Antibody Fv variants against an AraC family transcriptional regulator

The surface this antibody covers is mostly helical, with short loops between and beside the helices, and it mixes charged, polar and nonpolar side chains. It belongs to an AraC family transcriptional regulator from Pseudomonadota, of which the sequence here may be a single domain.

Target sequence: MLRVARALIDDPADARAIDAWAALACVSERTLSRRFVEETGFSFRVWRQRAKLMRALEMLAEGQAVTTIALDLGYATASGFIALFRRTFGEPPAAYRADVIDAGRVDP

Starting Fv: VH: QVQLQQSGPRLVRPSQTLSLTCAISGDSVSNSGALWSWIRQSPSRGLEWLGRTLAFSGPGNKYAVSVESRITVNPDTSRNQFTLQLNSVTPEDTALYYCARLRNTGYSLIGFDYWGQGTLVTVSS VL: QSALTQPASVSGSPGQSITISCTGTSSDVGRLRFIHWYQQHPDKAPKVLLYEASKRASGVSSRFSGSKSGNTASLTISGLQAEDQADYHCQSYRHGGRGVFGGGTKLTVL

Co-folded model of the target and the binder:
């Protein structure tokens, strides 16, 4: 069951480690880890990182500052967030925001 | 050039609401490069972060867990200010209250670079 | 608030170097996100010295330097001067961007 995967999408800033989530789901950590990969195609760590980056896209489209996004999603530095974002999406957050905002908007 | 000017009562009775206002000059409360914050200081707890505004529209400010059930921070764009309301105060809320700007540059989070003058609030019957 | 632990006091003589530590006591706070340092003179608001562990804020002397290793950040003041006598606070963030301050360190210049 992947209610954990959905919960991370709904609140990417949730800091609970996989053992806390396994306890909530009444399964072992090993079972949760295995089911996670089977059902999502990603490990828990990669899924959480992906959920944060998807929320970052929304925050960028809303016009939020890159450093505020990094802060609120729990990154240690803005540069670490920027590097990860670029590796994942092929461009830095500031370029993505400029394309979305200057070119005519966030989706209605 | 940025100045933060605080106003509000210095004495509040237990169980009442503490209300403080921070007026901003030289910047805008809507500045996306700033998160407008409240911090208090007491001898027993030192500096204590209480909460901050959202820079843009959206639900929910960020608040310290210790006060999140009692605190509200609101921006007021028409008066270029922001407020603190802390409900159901006790003597443990006696402190020197500061408003402050959390400055970001898009590349760096600078920290609290401008502070109000501080308001010493006593909670006593 | 004890989530960031600082020594209560530190002292040094003019011209010496001193170091003030700041240690996160949990795995969350121990990440030392965006760690900042502030100087506070008596009866004044804090003034930002360092951000992101080691970068100096505008107008801050190069005598102030910082570093971070593991769950501990350090502020070093070289060439200690009488006016450096103040309280020093570290500050970081919990997951989700909620701020947290260290307990503060009183620096006495002998």
């Amino acid at each position: 069951m992947l209610r954990v995967a959905r919960a991370l999408i709904d609140d990417p800033a949730d800091a609970r480690a996989i053992d806390a989530w396994a306890a909530l789901a009444c399964v072992s950590e090993r079972t949760l880890s295995r089911r996670f990969v089977e059902e999502t195609g990603f490990s828990f760590r990669v899924w959480r990182q992906r959920a944060k980056l998807m929320r970052a896209l929304e925050m960028l489209a809303e016009g939020q500052a890159v450093t505020t996004i990094a802060l609120d999603l729990g990154y240690a530095t803005a540069s670490g967030f920027i590097a990860l974002f670029r590796r994942t999406f092929g461009e830095p957050p500031a370029a993505y925001r400029a394309d979305v905002i200057d070119a005519g908007r966030v989706d209605p | 050039q940025v100045q933060l000017q605080q106003s509000g009562p210095r004495l509040v009775r237990p169980s009442q609401t503490l209300s403080l206002t921070c007026a901003i000059s030289g910047d805008s409360v809507s500045n996306s490069g700033a998160l407008w914050s409240w911090i208090r200081q007491s001898p027993s707890r030192g500096l204590e972060w209480l909460g901050r505004t959202l820079a843009f529209s959206g639900p929910g400010n960020k608040y310290a867990v210790s006060v999140e059930s009692r605190i509200t921070v609101n921006p007021d764009t028409s008066r270029n200010q922001f407020t603190l309301q802390l409900n159901s105060v006790t003597p443990e809320d006696t402190a020197l209250y500061y408003c402050a700007r959390l400055r970001n540059t898009g590349y760096s989070l600078i920290g609290f670079d401008y502070w109000g003058q501080g308001t010493l609030v006593t909670v006593s019957s | 608030q004890s989530a960031l632990t600082q020594p209560a006091s530190v002292s040094g003589s003019p011209g010496q170097s001193i170091t003030i530590s700041c240690t996160g006591t949990s795995s969350d706070v121990g990440r030392l996100r965006f760690i900042h340092w502030y100087q506070q003179h008596p009866d004044k608001a804090p003034k930002v010295l360092l951000y992101e562990a080691s970068k100096r804020a505008s107008g801050v002397s190069s005598r102030f330097s910082g570093s971070k290793s593991g769950n501990t950040a350090s502020l070093t003041i070289s060439g200690l001067q009488a006016e450096d006598q103040a309280d020093y606070h570290c500050q970081s963030y919990r997951h989700g961007g909620r701020g947290v301050f260290g307990g503060g360190t009183k620096l006495t210049v002998l």

Every structure and outcome below is computed, and none rests on a binding measurement. Binder residues are marked HC for the heavy chain or LC for the light chain, and unmarked residues belong to the target. Numbering runs sequentially along each chain and follows no antibody scheme. Each mutant is made from, and compared with, the best design so far, called the baseline. The first baseline is the starting Fv, which cannot be placed reliably on the target.

1. HC P59Y, in CDR-H2, makes predicted binding stronger. With proline there is no dependable complex to inspect. With tyrosine the Fv settles into place, the ring lying against Arg55 and Glu62 and the side chain hydrogen bonding to Glu58. Tyrosine plausibly suits this charged helix because it offers a flat face to the long side chains and a hydroxyl to a carboxylate, although removing proline may also free the loop. This mutant becomes the baseline.

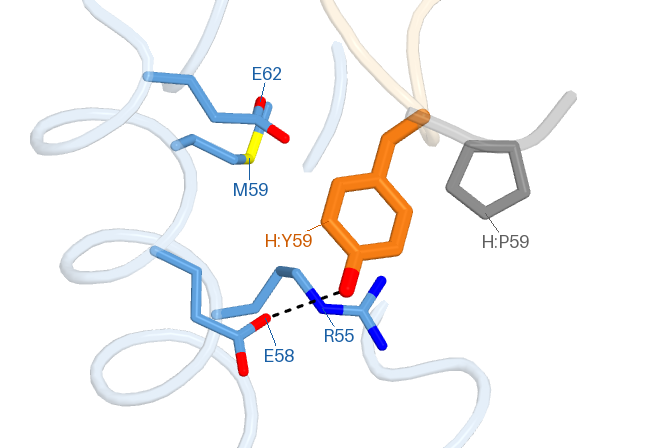
HC P59Y, with the old binder laid onto the new pose, showing the old side chain in gray, the new one in orange, and target Arg55, Glu58, Met59 and Glu62 in blue. Throughout, dashed lines are the polar contacts of just the one model drawn; the text follows the consensus of the predictions, so the two can differ.

2. The CDR-L1 mutant LC F34M is predicted to bind far worse. The phenylalanine rests against Leu71 and Thr77, whereas the methionine version has no trustworthy placement. Both side chains are hydrophobic, so the breadth and rigidity of the ring seem to matter. The baseline keeps phenylalanine.

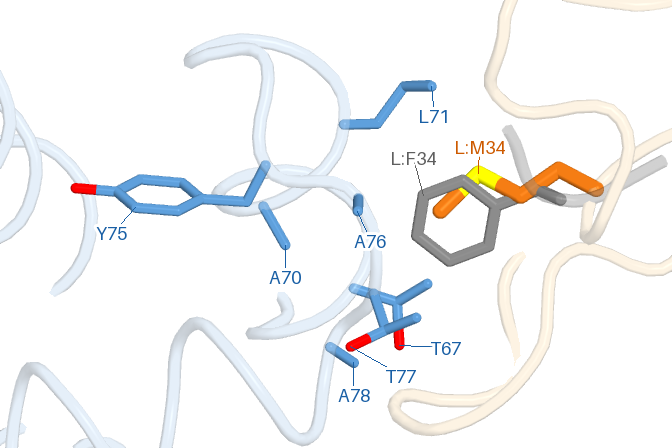
LC F34M with target residues including Leu71, Ala76, Thr77 and Ala78.

3. With HC S108G, in CDR-H3, predicted binding is weaker. The serine only grazes Thr67, yet the position of the Fv becomes uncertain without it. So slight a contact does not explain the loss, and one possibility is that glycine makes the loop too flexible. The serine stays.

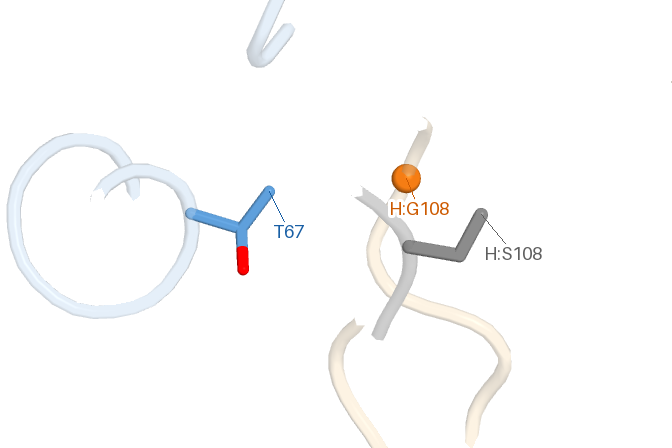
HC S108G with target Thr67.

4. HC N104W, also in CDR-H3, leaves predicted binding much weaker. The asparagine hydrogen bonds to Thr67 and Thr68, and with tryptophan no convincing complex emerges. A small amide is a natural partner for threonine hydroxyls, while a bulky indole probably cannot fit the same space or reproduce those bonds. The substitution is dropped.

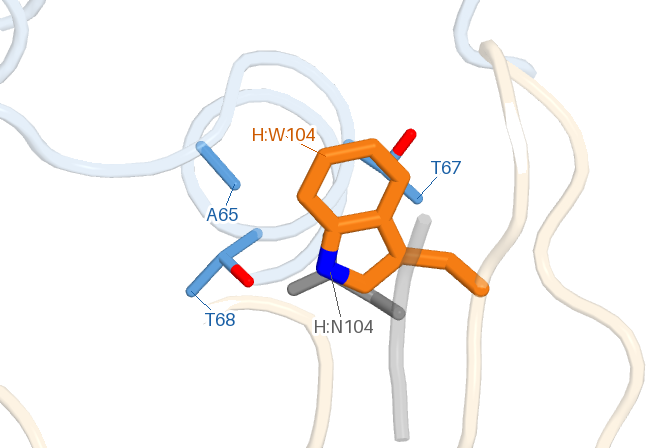
HC N104W with target Ala65, Thr67 and Thr68.

5. The CDR-H2 substitution HC R52H gives a mutant predicted to bind far worse. The arginine forms a salt bridge with Asp72, while the histidine mutant cannot be positioned with confidence. Histidine is shorter and mostly uncharged at neutral pH, so it likely lacks both the reach and the charge for that pairing. The baseline is unchanged.

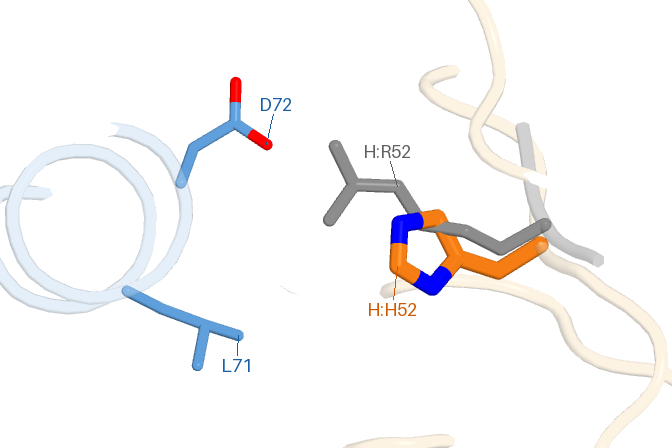
HC R52H with target Leu71 and Asp72.

6. For HC G58R, in CDR-H2, predicted binding is stronger. The glycine hardly meets Glu62, but the arginine forms a salt bridge with it and also hydrogen bonds to it through the binder backbone. Elsewhere, HC Asn104 comes to rest against Thr67. The gain probably comes from placing a positive charge beside an acidic part of the helix, where there had been no side chain. The substitution is carried forward.

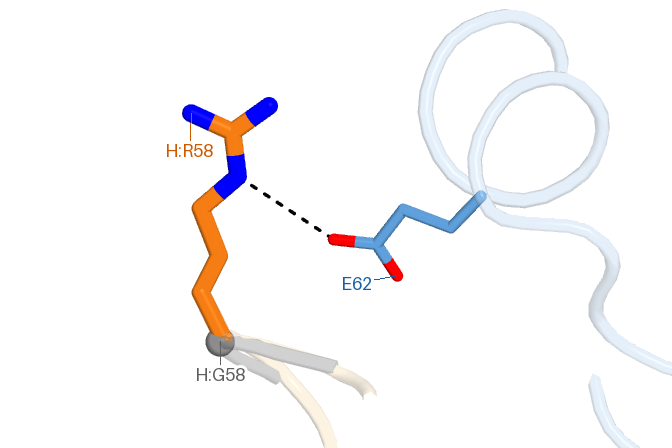
HC G58R with target Glu62.

7. HC F56I, in the same loop, leaves predicted binding about the same. Isoleucine lies against Gly63 and Gln64 just as phenylalanine does, and HC Ser57 picks up packing against Gln64. This target loop appears to have no particular need for an aromatic ring. With no clear gain, the baseline stands.

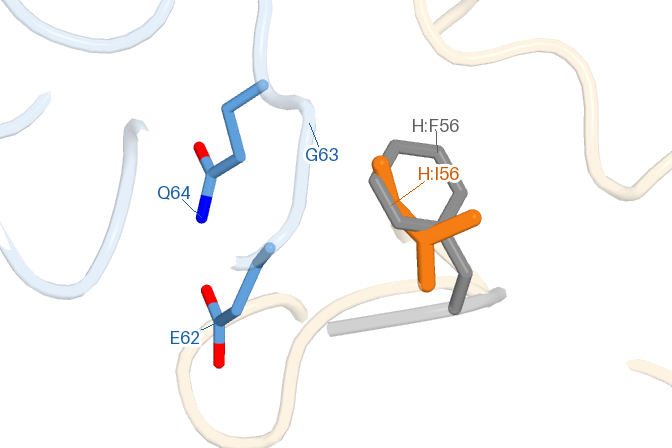
HC F56I with target Glu62, Gly63 and Gln64.

8. The CDR-H2 mutant HC Y59R is predicted to bind about as well as the baseline. Both side chains lean on Arg55, and arginine replaces the tyrosine's hydrogen bond to Glu58 with a salt bridge. It also brings a positive charge close to Arg55, so attraction and repulsion may roughly cancel. A new charge has to be judged against all its neighbors. Tyrosine is retained.

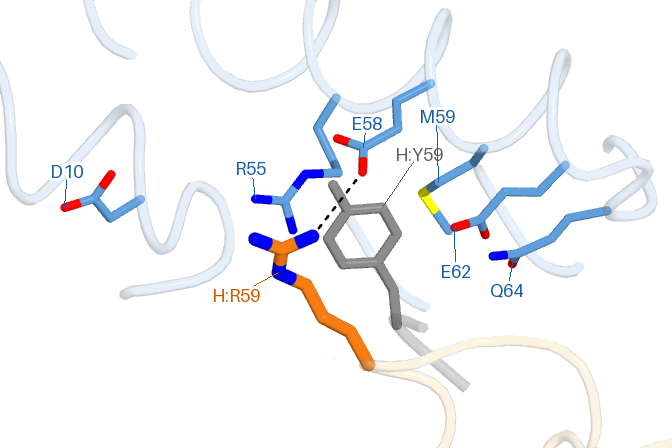
HC Y59R with target residues including Arg55, Glu58 and Glu62.

9. With LC G96H, in CDR-L3, predicted binding is essentially unchanged. The glycine makes only glancing contact with Ala13, Leu71, Asp72 and Gly74. Histidine hydrogen bonds to Asp11 and sits against Asp11 and Ala13, but LC Arg33 loses its packing against Gly74. The new contacts may be offset by that loss, or may simply be worth little. The substitution is not kept.

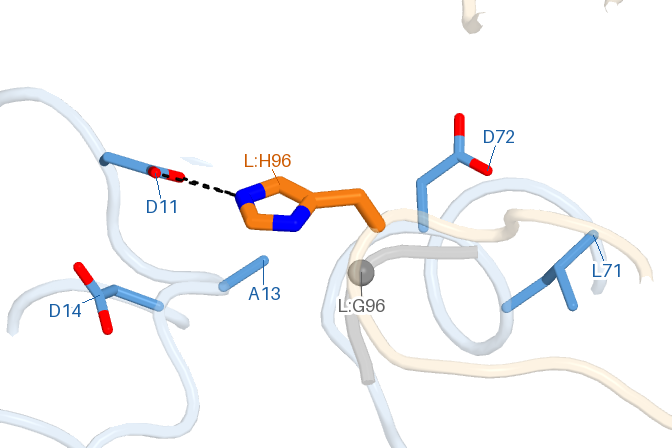
LC G96H with target Asp11, Ala13, Asp14, Leu71 and Asp72.

10. HC L109Q, in CDR-H3, is predicted to bind worse. The leucine presses against Leu71, whereas glutamine only brushes Thr67 and Leu71. A new hydrogen bond from the HC Thr105 backbone to Thr67 does not make up the difference. A polar amide is presumably a poor substitute in a contact between hydrocarbon side chains, and the leucine remains.

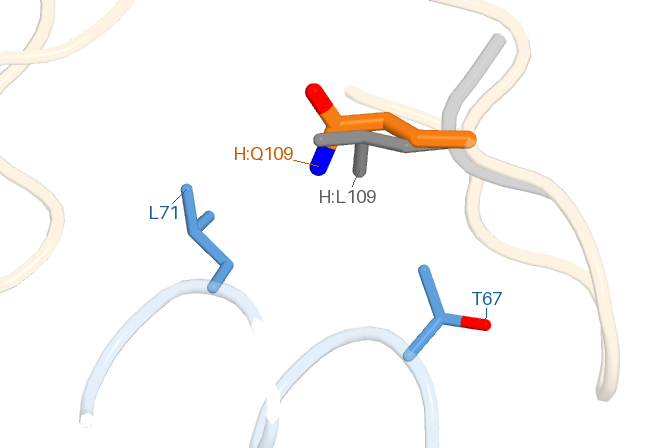
HC L109Q with target Thr67 and Leu71.

11. With HC F56K, in CDR-H2, predicted binding is stronger. The phenylalanine's packing against Gly63 and Gln64 gives way to a hydrogen bond from the lysine backbone to Gln64, and HC Tyr59 gains packing against Glu58. Meanwhile HC Leu35 loses its packing against Thr68, HC Asn104 its packing against Thr67, and HC Ser57 its hydrogen bond to Gln64. This exchange does not clearly explain the gain. Since isoleucine makes little difference here, lysine's charge near an acidic surface may help, although it forms no salt bridge. This mutant is the new baseline.

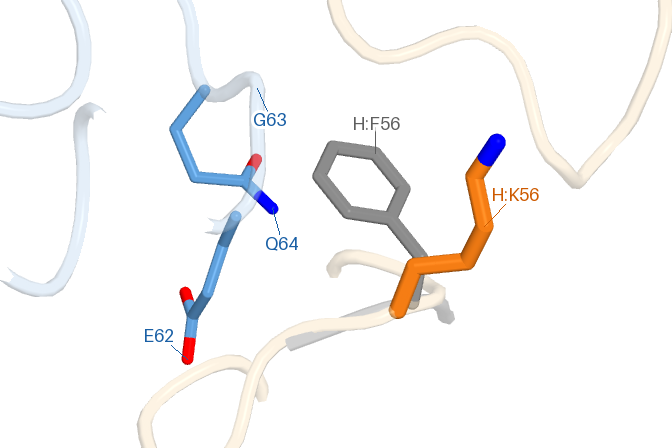
HC F56K with target Glu62, Gly63 and Gln64.

12. HC R52N, in CDR-H2, makes predicted binding weaker. The arginine's salt bridge with Asp72 disappears, and asparagine keeps no lasting contact with the target. HC Lys62 pairs with Asp72 instead, but also comes near the like charge of Arg55, which may make it an imperfect replacement. Together with the histidine mutant, this suggests that HC position 52 needs a long, positive side chain. Arginine stays.

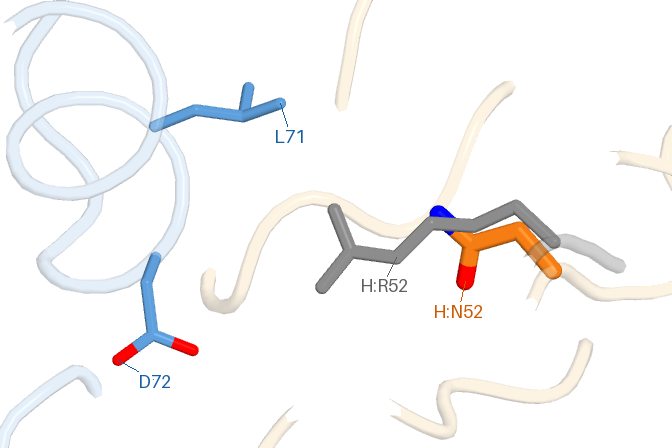
HC R52N with target Leu71 and Asp72.

13. The CDR-L1 mutant LC R33G is predicted to bind much worse. The arginine stretches along Gly74, Tyr75 and Ala76 and hydrogen bonds to the Gly74 backbone, while glycine scarcely reaches Ala76. Also lost are the backbone hydrogen bond between LC Phe34 and Ala76, the bond from HC Lys56 to Gln64, and a salt bridge that HC Arg58 makes with Glu58 in this baseline. HC Leu35 and HC Ser57 regain their contacts with Thr68 and Gln64, respectively. Changes across both chains suggest that LC Arg33 helps set how the whole Fv sits, and it is retained.

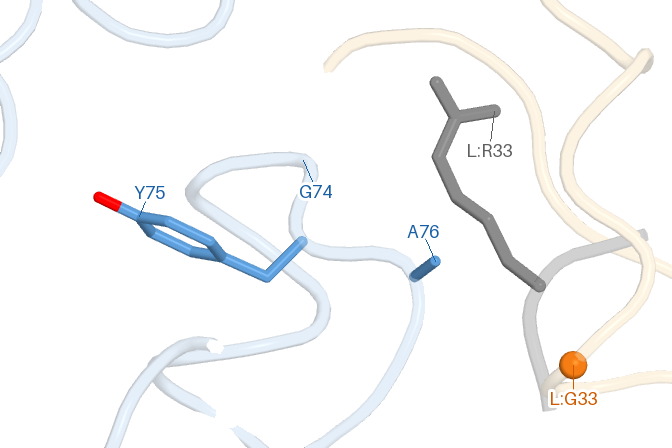
LC R33G with target Gly74, Tyr75 and Ala76.

14. HC G106D, in CDR-H3, is predicted to bind better. The glycine only skims Val66 and Thr67. Aspartate nestles against Val66, hydrogen bonds to its backbone and forms a salt bridge with Arg97. The HC Thr105 backbone gains hydrogen bonding to Thr67, including to its main chain, and HC Leu35 again meets Thr68, while HC Asn104 loses its hydrogen bond to Thr67. A short carboxylate seems well matched to a spot offering both a backbone amide and a positive charge. The substitution is kept.

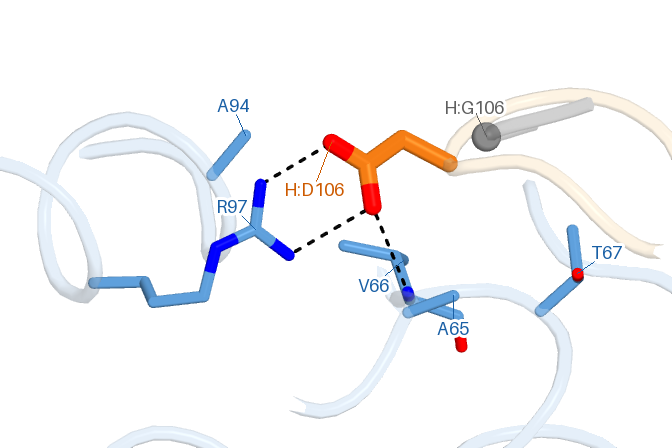
HC G106D with target Ala65, Val66, Thr67, Ala94 and Arg97.

The best design overall combines HC F56K, G58R, P59Y and G106D with the unchanged LC. It is predicted to bind far better than the starting Fv, and its interface is modelled with confidence.

Final Fv: VH: QVQLQQSGPRLVRPSQTLSLTCAISGDSVSNSGALWSWIRQSPSRGLEWLGRTLAKSRYGNKYAVSVESRITVNPDTSRNQFTLQLNSVTPEDTALYYCARLRNTDYSLIGFDYWGQGTLVTVSS VL: QSALTQPASVSGSPGQSITISCTGTSSDVGRLRFIHWYQQHPDKAPKVLLYEASKRASGVSSRFSGSKSGNTASLTISGLQAEDQADYHCQSYRHGGRGVFGGGTKLTVL

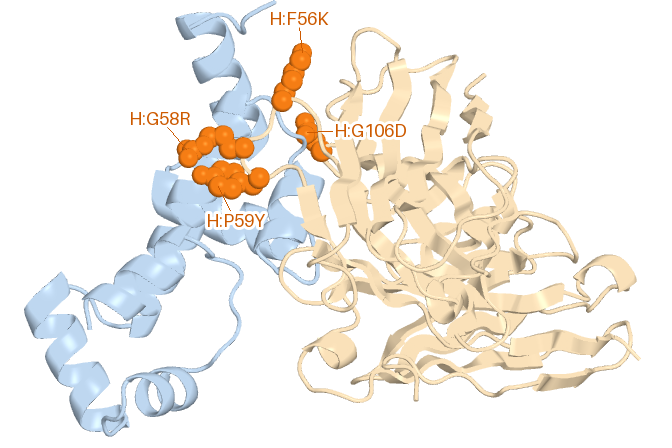
The whole final complex, with the target in pale blue, the binder in pale orange and the side chains that differ from the start as orange spheres.

The predictions favor a binder that matches this surface patch by patch. In CDR-H2 they favor long, positive side chains facing the target's acids: HC Arg52 for Asp72, and HC Arg58, which in the final model pairs with Glu58 while its backbone bonds to Glu62. HC Tyr59 supplies a ring and a hydroxyl for Arg55 and Glu58, and arginine does about as well there. At HC position 56, lysine is preferred to the hydrophobic residues tried, for reasons that remain uncertain.

In CDR-H3 the predictions favor a compact amide at HC Asn104 for Thr68, an acid at HC Asp106 for Arg97 and the Val66 backbone, and a hydrophobic side chain at HC Leu109 for Leu71. In CDR-L1 they favor the aromatic LC Phe34 over Leu71 and Ala76 to Ala78, with the long LC Arg33 running along Gly74 to Ala76.

They disfavor shorter, neutral residues at HC position 52, a bulky ring at HC 104, a polar amide at HC 109 and a flexible chain in place of the ring at LC 34. They also disfavor glycine at LC 33 and at HC 108, even though the serine at the latter position hardly reaches the target.